The target is a bacterial group II intron maturase-specific domain-containing protein.

Target sequence: MSKAALKSMRQKIRTLRVRTRTELSLGEIAKWLNPIINGWLAYYGCYTRSALYGLCRHVNMTLVRWARRKFKPLRQHKIKAMLFLAKIADQYPNLFAHWRAGMIGAFA

Starting nanobody, numbered sequentially along the chain: QVQLQESGGGLVQAGGSLRLSCAASGNISSIYYMGWYRQAPGKEREFVAGILGSSTDYADSVKGRFTISRDNAKNTVYLQMNSLKPEDTAVYYCAARNFITDEDYWGQGTQVTVSS

Modelled complex:
Amino acid sequence: MSKAALKSMRQKIRTLRVRTRTELSLGEIAKWLNPIINGWLAYYGCYTRSALYGLCRHVNMTLVRWARRKFKPLRQHKIKAMLFLAKIADQYPNLFAHWRAGMIGAFA
Amino acid sequence: QVQLQESGGGLVQAGGSLRLSCAASGNISSIYYMGWYRQAPGKEREFVAGILGSSTDYADSVKGRFTISRDNAKNTVYLQMNSLKPEDTAVYYCAARNFITDEDYWGQGTQVTVSS
Repeated sequence: MSKAALKSMRQKIRTLRVRTRTELSLGEIAKWLNPIINGWLAYYGCYTRSALYGLCRHVNMTLVRWARRKFKPLRQHKIKAMLFLAKIADQYPNLFAHWRAGMIGAFA
Repeated sequence: QVQLQESGGGLVQAGGSLRLSCAASGNISSIYYMGWYRQAPGKEREFVAGILGSSTDYADSVKGRFTISRDNAKNTVYLQMNSLKPEDTAVYYCAARNFITDEDYWGQGTQVTVSS
């Protein structure tokens, strides 16, 4: 996967400004992002797993930033927030498209 | 549906201690956030302490005196209240939130009265 394609996909996520949408539930964020992530998996899934993993890690870290902004107990605890979302991904592997595809290891 | 049952409230002298408990039952699989709020007569309900997973947070007015903890095997959250002051007098409410949907649940409350 080219550096330009990865940059474009990261930019797509940044333009959505997910981190600031603290009024949305995690389920609503999943409904919002899954069509985009499914498009990536369908179109780029034949590329190297390491390149696609980096992109899915970017999504996961965006969710960590969102959770830290939304939930005060996590706000000053980046590592605890990462571990907490990794636990959620383990318990609900079908919530996000890339979690179901096995790309959940970016949480620590 | 999630049900929350508080217990452990009562009358205590200033400087004393109480331990509140809140047992969660029902469909609790997505209940990762639990917390305590309180409401004094004529005041708005205010945050006291919260726990999300293993991470905790406290209102400034209770830091160092109150400790929130959780027993996952019993689906119960506790509020250990030490060095109690008359201004801690309030009805204490247990709250829980479904982390996936943001649905909130509240208990009926338990009275805490701190006499001077």

All structures and binding outcomes here come from computed models of the complex, not from measurements.

## Variant 1: Leu52

Problem: Leu52, in the binder's CDR2, rests against target Phe71, Pro73, Leu74 and Phe84. What does p.Leu52Tyr do?

Solution: Computed binding goes down, and the starting design remains the baseline. Tyrosine keeps only the Pro73 contact, while the binder's CDR1 loses hydrogen bonds to target Gln91 and Tyr92. The larger, more polar ring probably fits this hydrophobic patch less well than leucine.

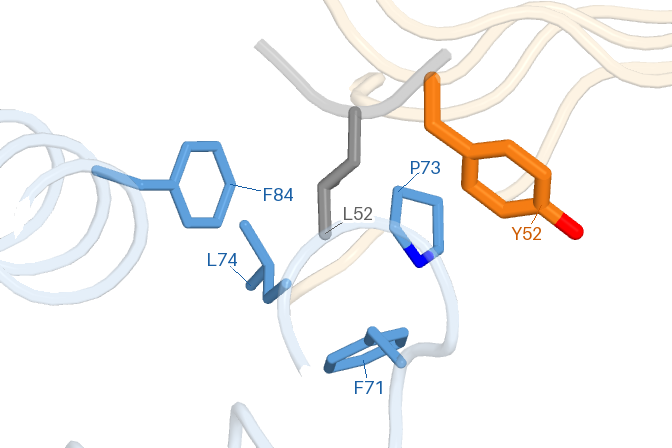
The p.Leu52Tyr site, with the old side chain gray, the new one orange, and target Phe71, Pro73, Leu74 and Phe84 blue. Dashes in these pictures mark polar contacts in a single prediction; the discussion ignores those that don't recur across predictions.

## Variant 2: Ser55

Problem: Ser55, also in CDR2, touches target Pro73. How does p.Ser55Tyr fare?

Solution: It is predicted to diminish binding, so serine stays. Tyrosine trades Pro73 for target Leu74 and Lys80, while binder Asp57 loses target Pro73 and binder Phe99 loses target Leu85. Making room for the ring may loosen the packing elsewhere.

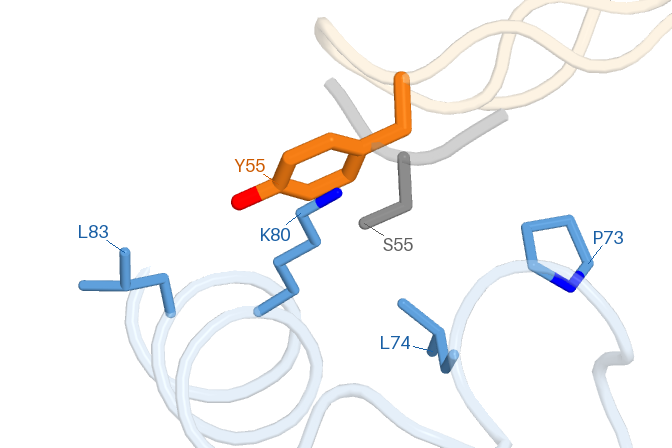
The p.Ser55Tyr site with target Pro73, Leu74, Lys80 and Leu83.

## Variant 3: Ser54

Problem: CDR2's Ser54 only grazes target Lys80. Does p.Ser54Asp matter?

Solution: The mutation is predicted to be beneficial and joins the baseline. Aspartate also just grazes Lys80, so direct contacts do not explain the gain. Attraction between opposite charges, which acts at a distance, is one possibility.

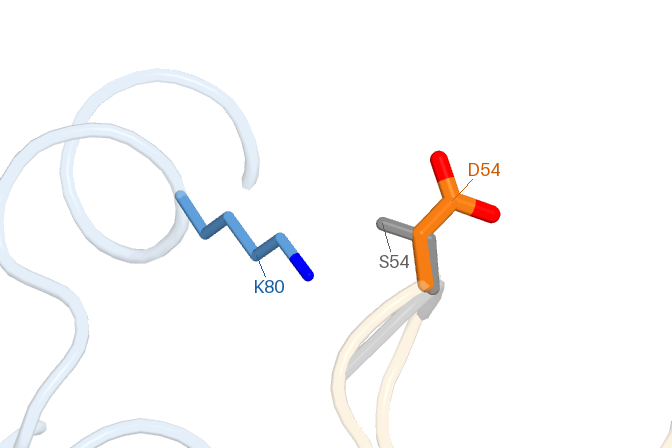
The p.Ser54Asp site with target Lys80.

## Variant 4: Ile100

Problem: In CDR3, Ile100 hydrogen-bonds through its backbone to target Ser25 and Gly27 and lies against target Tyr92 and Leu95. What follows from p.Ile100Leu?

Solution: Computed binding falls, and isoleucine is retained. Leucine preserves the backbone bonds and the Tyr92 contact but loses Leu95, and binder Phe99 parts from target Leu85. Since the two side chains are isomers, the position of the branch probably matters.

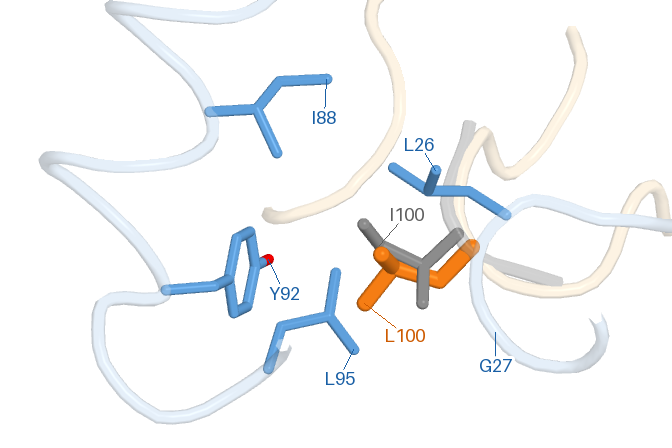
The p.Ile100Leu site with target Gly27, Tyr92 and Leu95.

## Variant 5: Asp57

Problem: Asp57 in CDR2 sits against target Lys72 and Pro73, forming a salt bridge with the lysine. What is the effect of p.Asp57Ser?

Solution: It is predicted to be neutral, and the baseline keeps aspartate. Serine touches both residues without the salt bridge, which suggests that this charge pair adds little.

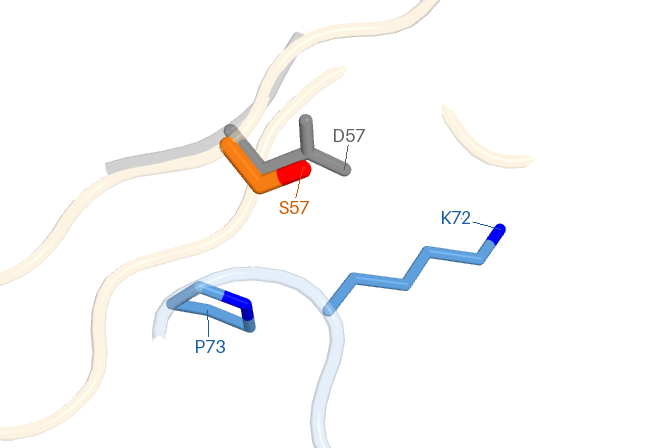
The p.Asp57Ser site with target Lys72 and Pro73.

## Variant 6: Phe99

Problem: CDR3's Phe99 nestles among target Leu26, Phe71, Phe84, Leu85 and Ile88. How does p.Phe99Ile compare?

Solution: Computed binding is about the same, so phenylalanine stays. Isoleucine holds Phe71, Phe84 and Ile88 but loses both leucines, while binder Tyr32 gains packing against target Gln91. A smaller hydrophobic side chain seems able to do much of the ring's job.

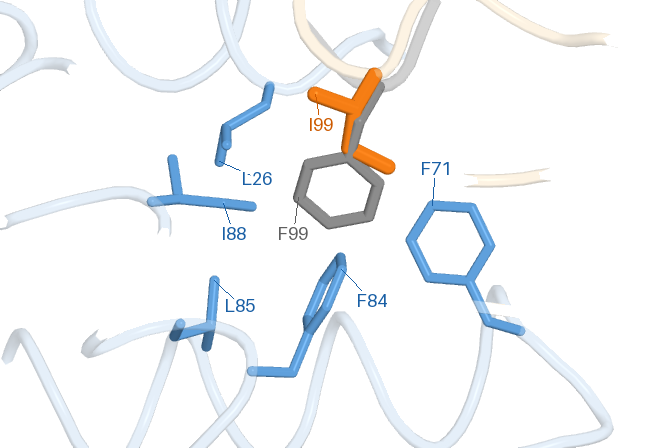
The p.Phe99Ile site with target Leu26, Phe71, Phe84, Leu85 and Ile88.

## Variant 7: Ser29

Problem: The backbone of Ser29, in CDR1, hydrogen-bonds to target Gln91. What happens with p.Ser29Arg?

Solution: Predicted binding hardly moves, and the mutation is not adopted. The hydrogen bond disappears and arginine merely brushes target Tyr92, so that bond appears dispensable.

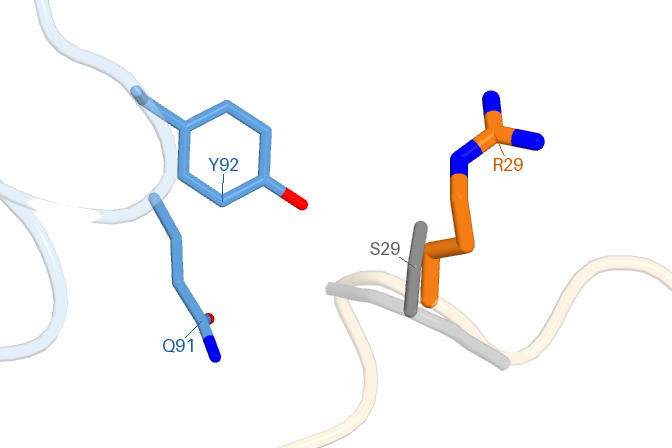
The p.Ser29Arg site with target Gln91 and Tyr92.

## Variant 8: Tyr32

Problem: CDR1's Tyr32 leans on target Phe84 and Ile88 and hydrogen-bonds to target Gln91. Where does p.Tyr32His lead?

Solution: It is predicted to boost binding and is carried forward. Histidine keeps Phe84 and Ile88 and adds target Tyr92, though the Gln91 bond goes, as does binder Ser30's bond to Tyr92. In CDR3, Phe99 now reaches target Trp66, and Ile100 gains a backbone-to-backbone hydrogen bond with target Leu26. The smaller ring may let that loop settle more closely.

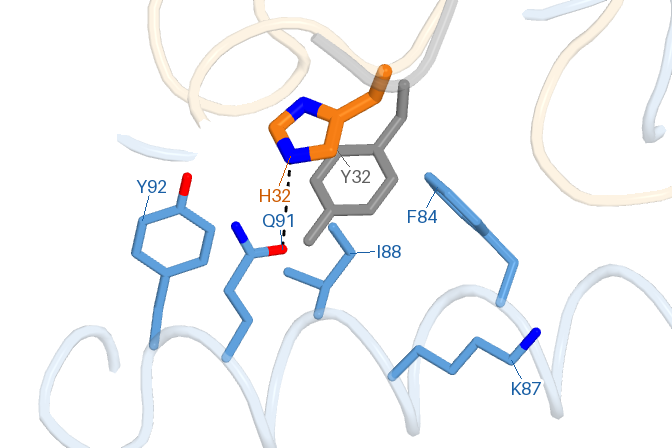
The p.Tyr32His site with target Phe84, Ile88, Gln91 and Tyr92.

## Variant 9: Asp102

Problem: Asp102 in CDR3 touches target Ser25 and forms a salt bridge with target Lys70. What does p.Asp102Asn change?

Solution: Computed binding drops sharply, and aspartate stays. Asparagine still touches Ser25 but offers Lys70 only a hydrogen bond. With the shape nearly unchanged, the missing negative charge is the likely cause.

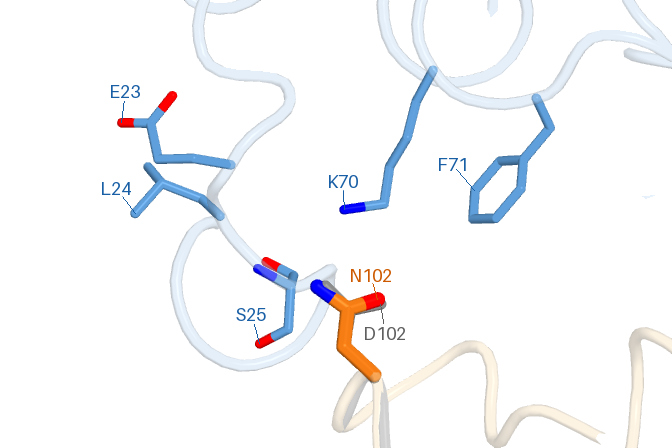
The p.Asp102Asn site with target Ser25 and Lys70.

## Variant 10: Ser30

Problem: CDR1's Ser30 now makes only glancing contact with target Tyr92. Does p.Ser30Ile make a difference?

Solution: The prediction is neutral, leaving the baseline as it is. Isoleucine meets Tyr92 just as lightly, so its extra hydrophobic surface apparently goes unused.

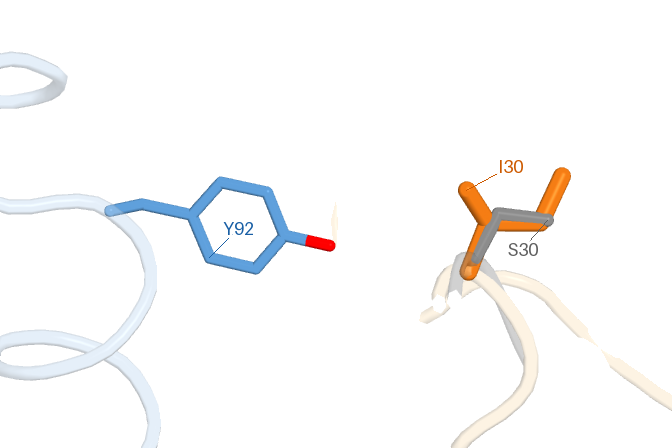
The p.Ser30Ile site with target Tyr92.

## Variant 11: His32 and Ile100

Problem: Binder His32 contacts target Phe84, Ile88 and Tyr92. Binder Ile100 lies against target Tyr92 and Leu95, with backbone bonds to target Ser25, Leu26 and Gly27. What comes of p.His32Leu+p.Ile100Asn?

Solution: The pair is predicted to be strongly deleterious and is dropped. The binder cannot be placed reliably, so its new contacts are unknown. A polar amide may suit the hydrophobic surface around Leu95 poorly, but either mutation could be responsible.

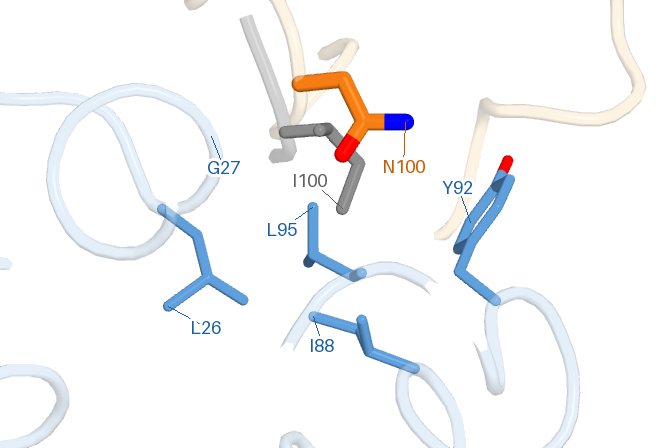
The p.Ile100Asn site with target Leu26, Gly27, Tyr92 and Leu95.

## Variant 12: Asp102

Problem: Binder Asp102 still pairs with target Lys70 and touches target Ser25. What about p.Asp102Gln?

Solution: Computed binding goes down steeply, and the baseline stands. No trustworthy arrangement of the complex emerges from which to read contacts. Glutamine is longer than asparagine but likewise uncharged, so charge loss is again a plausible reason.

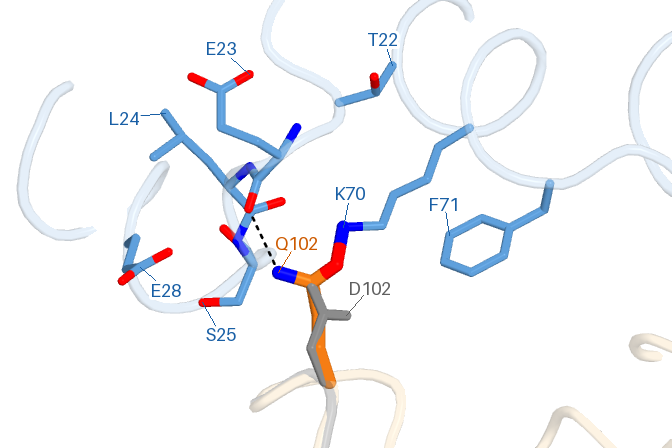
The p.Asp102Gln site with target Ser25 and Lys70.

## Variant 13: Asp102

Problem: Starting from the same contacts with target Ser25 and Lys70, how does the binder respond to p.Asp102Ser?

Solution: The mutation is predicted to diminish binding greatly and is set aside. Serine touches Ser25 and hydrogen-bonds to Lys70. Three uncharged replacements of different sizes now point to the charge as what this position supplies.

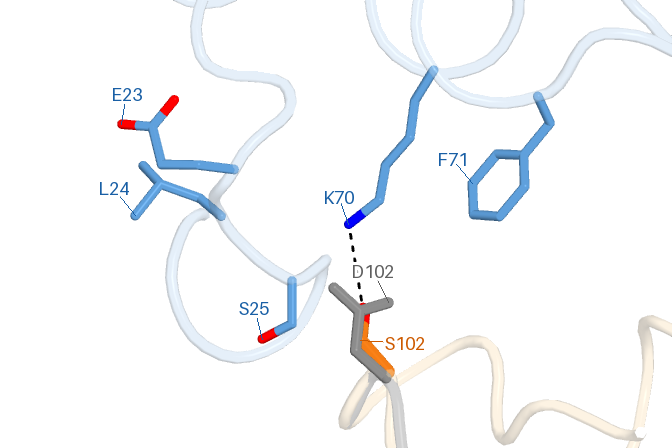
The p.Asp102Ser site with target Ser25 and Lys70.

## Variant 14: Ser29 and Phe99

Problem: Binder Ser29 has its backbone bond to target Gln91, and binder Phe99 lies among target Leu26, Trp66, Phe71, Phe84, Leu85 and Ile88. What does p.Ser29Val+p.Phe99Tyr do?

Solution: Computed binding suffers a large fall, and neither mutation is kept. Valine loses the bond and only skims target Tyr92, while tyrosine retains just Phe71 and Phe84. Other CDR1 and CDR2 contacts shift, and binder Arg97 comes near target Lys70, another positive charge. A hydroxyl may be unwelcome in this hydrophobic pocket, although the variant does not separate the two mutations.

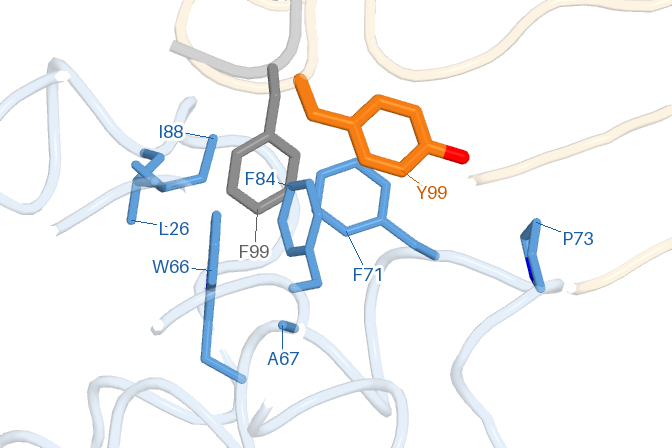
The p.Phe99Tyr site with target Leu26, Trp66, Phe71, Phe84 and Ile88.

## Variant 15: Ile31 and Asp57

Problem: Ile31 in CDR1 has no consistent contact with the target, while CDR2's Asp57 rests against target Lys72 and Pro73. How does p.Ile31Thr+p.Asp57Ser fare?

Solution: Computed binding goes up, and both mutations enter the baseline. Serine keeps Lys72 and Pro73, and threonine settles against target Phe84, Lys87 and Ile88. Binder His32 gives up Phe84 and Ile88, and binder Ser29 loses its bond to target Gln91. In exchange, binder Ser30 hydrogen-bonds to Lys87 and binder Tyr33 meets target Phe71 and Pro73. A repositioned CDR1 is a plausible explanation, since p.Asp57Ser was neutral on an earlier baseline, but p.Ile31Thr is not tested alone.

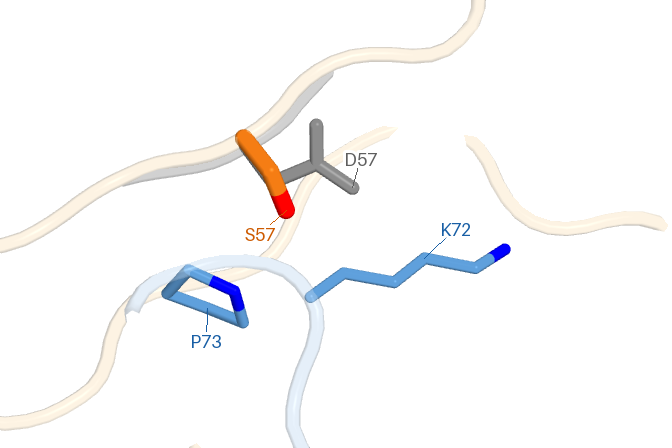
The p.Asp57Ser site in this double variant, with target Lys72 and Pro73.

## Variant 16: Tyr33

Problem: CDR1's Tyr33 now lies against target Phe71 and Pro73. What follows from p.Tyr33Gly?

Solution: It is predicted to be strongly deleterious, so tyrosine stays. The binder docks differently, with glycine only brushing target Tyr92. Losing the ring and making the backbone more flexible probably removes support for the earlier orientation.

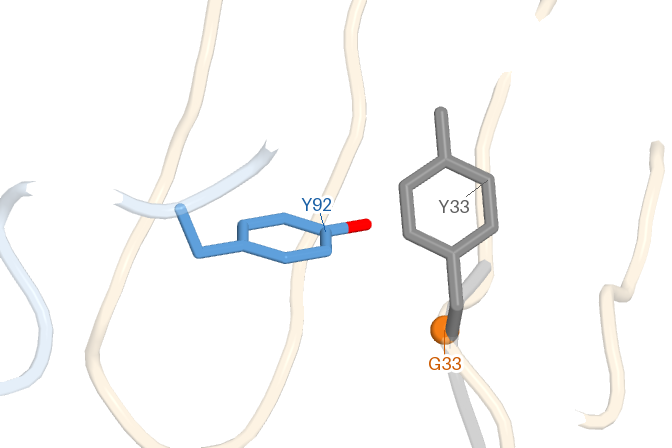
The p.Tyr33Gly site with target Tyr92, the old binder superimposed on the new pose.

## What the target favors

The best design is variant 15, carrying p.Ile31Thr+p.Tyr32His+p.Ser54Asp+p.Asp57Ser, and its predicted binding is far better than that of the start.

Final sequence: QVQLQESGGGLVQAGGSLRLSCAASGNISSTHYMGWYRQAPGKEREFVAGILGDSTSYADSVKGRFTISRDNAKNTVYLQMNSLKPEDTAVYYCAARNFITDEDYWGQGTQVTVSS

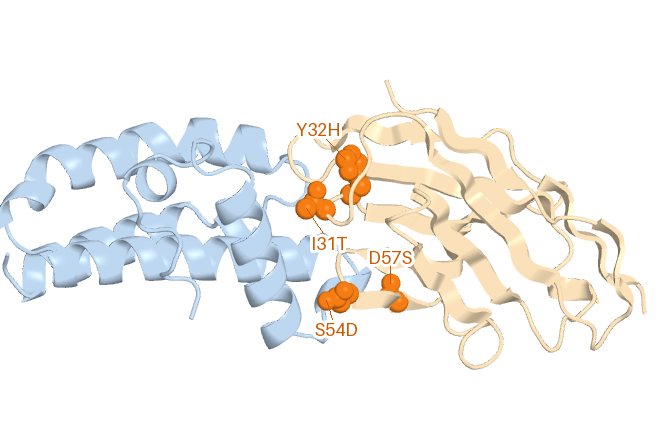
The final complex, with the target pale blue, the binder pale orange and the mutated side chains as orange spheres.

The predictions favor a binder that covers the target's hydrophobic face with closely fitted side chains. Binder Tyr33 and Leu52 cover target Phe71 and Pro73. Binder position 99 takes phenylalanine or isoleucine against target Phe71, Phe84 and Ile88, while binder Ile100 reaches target Leu95 and bonds through its backbone to target residues 25 to 27. The charge pair that appears essential joins binder Asp102 to target Lys70, whereas the one at binder position 57 is expendable.

Around this core, the models favor His32, Asp54, and Thr31 together with Ser57 in the binder. They disfavor tyrosine at 52 or 55, leucine at 100 and, most strongly, glycine at 33 or an uncharged residue at 102. More polar side chains at 99 and 100 also look risky, though that evidence comes only from double variants.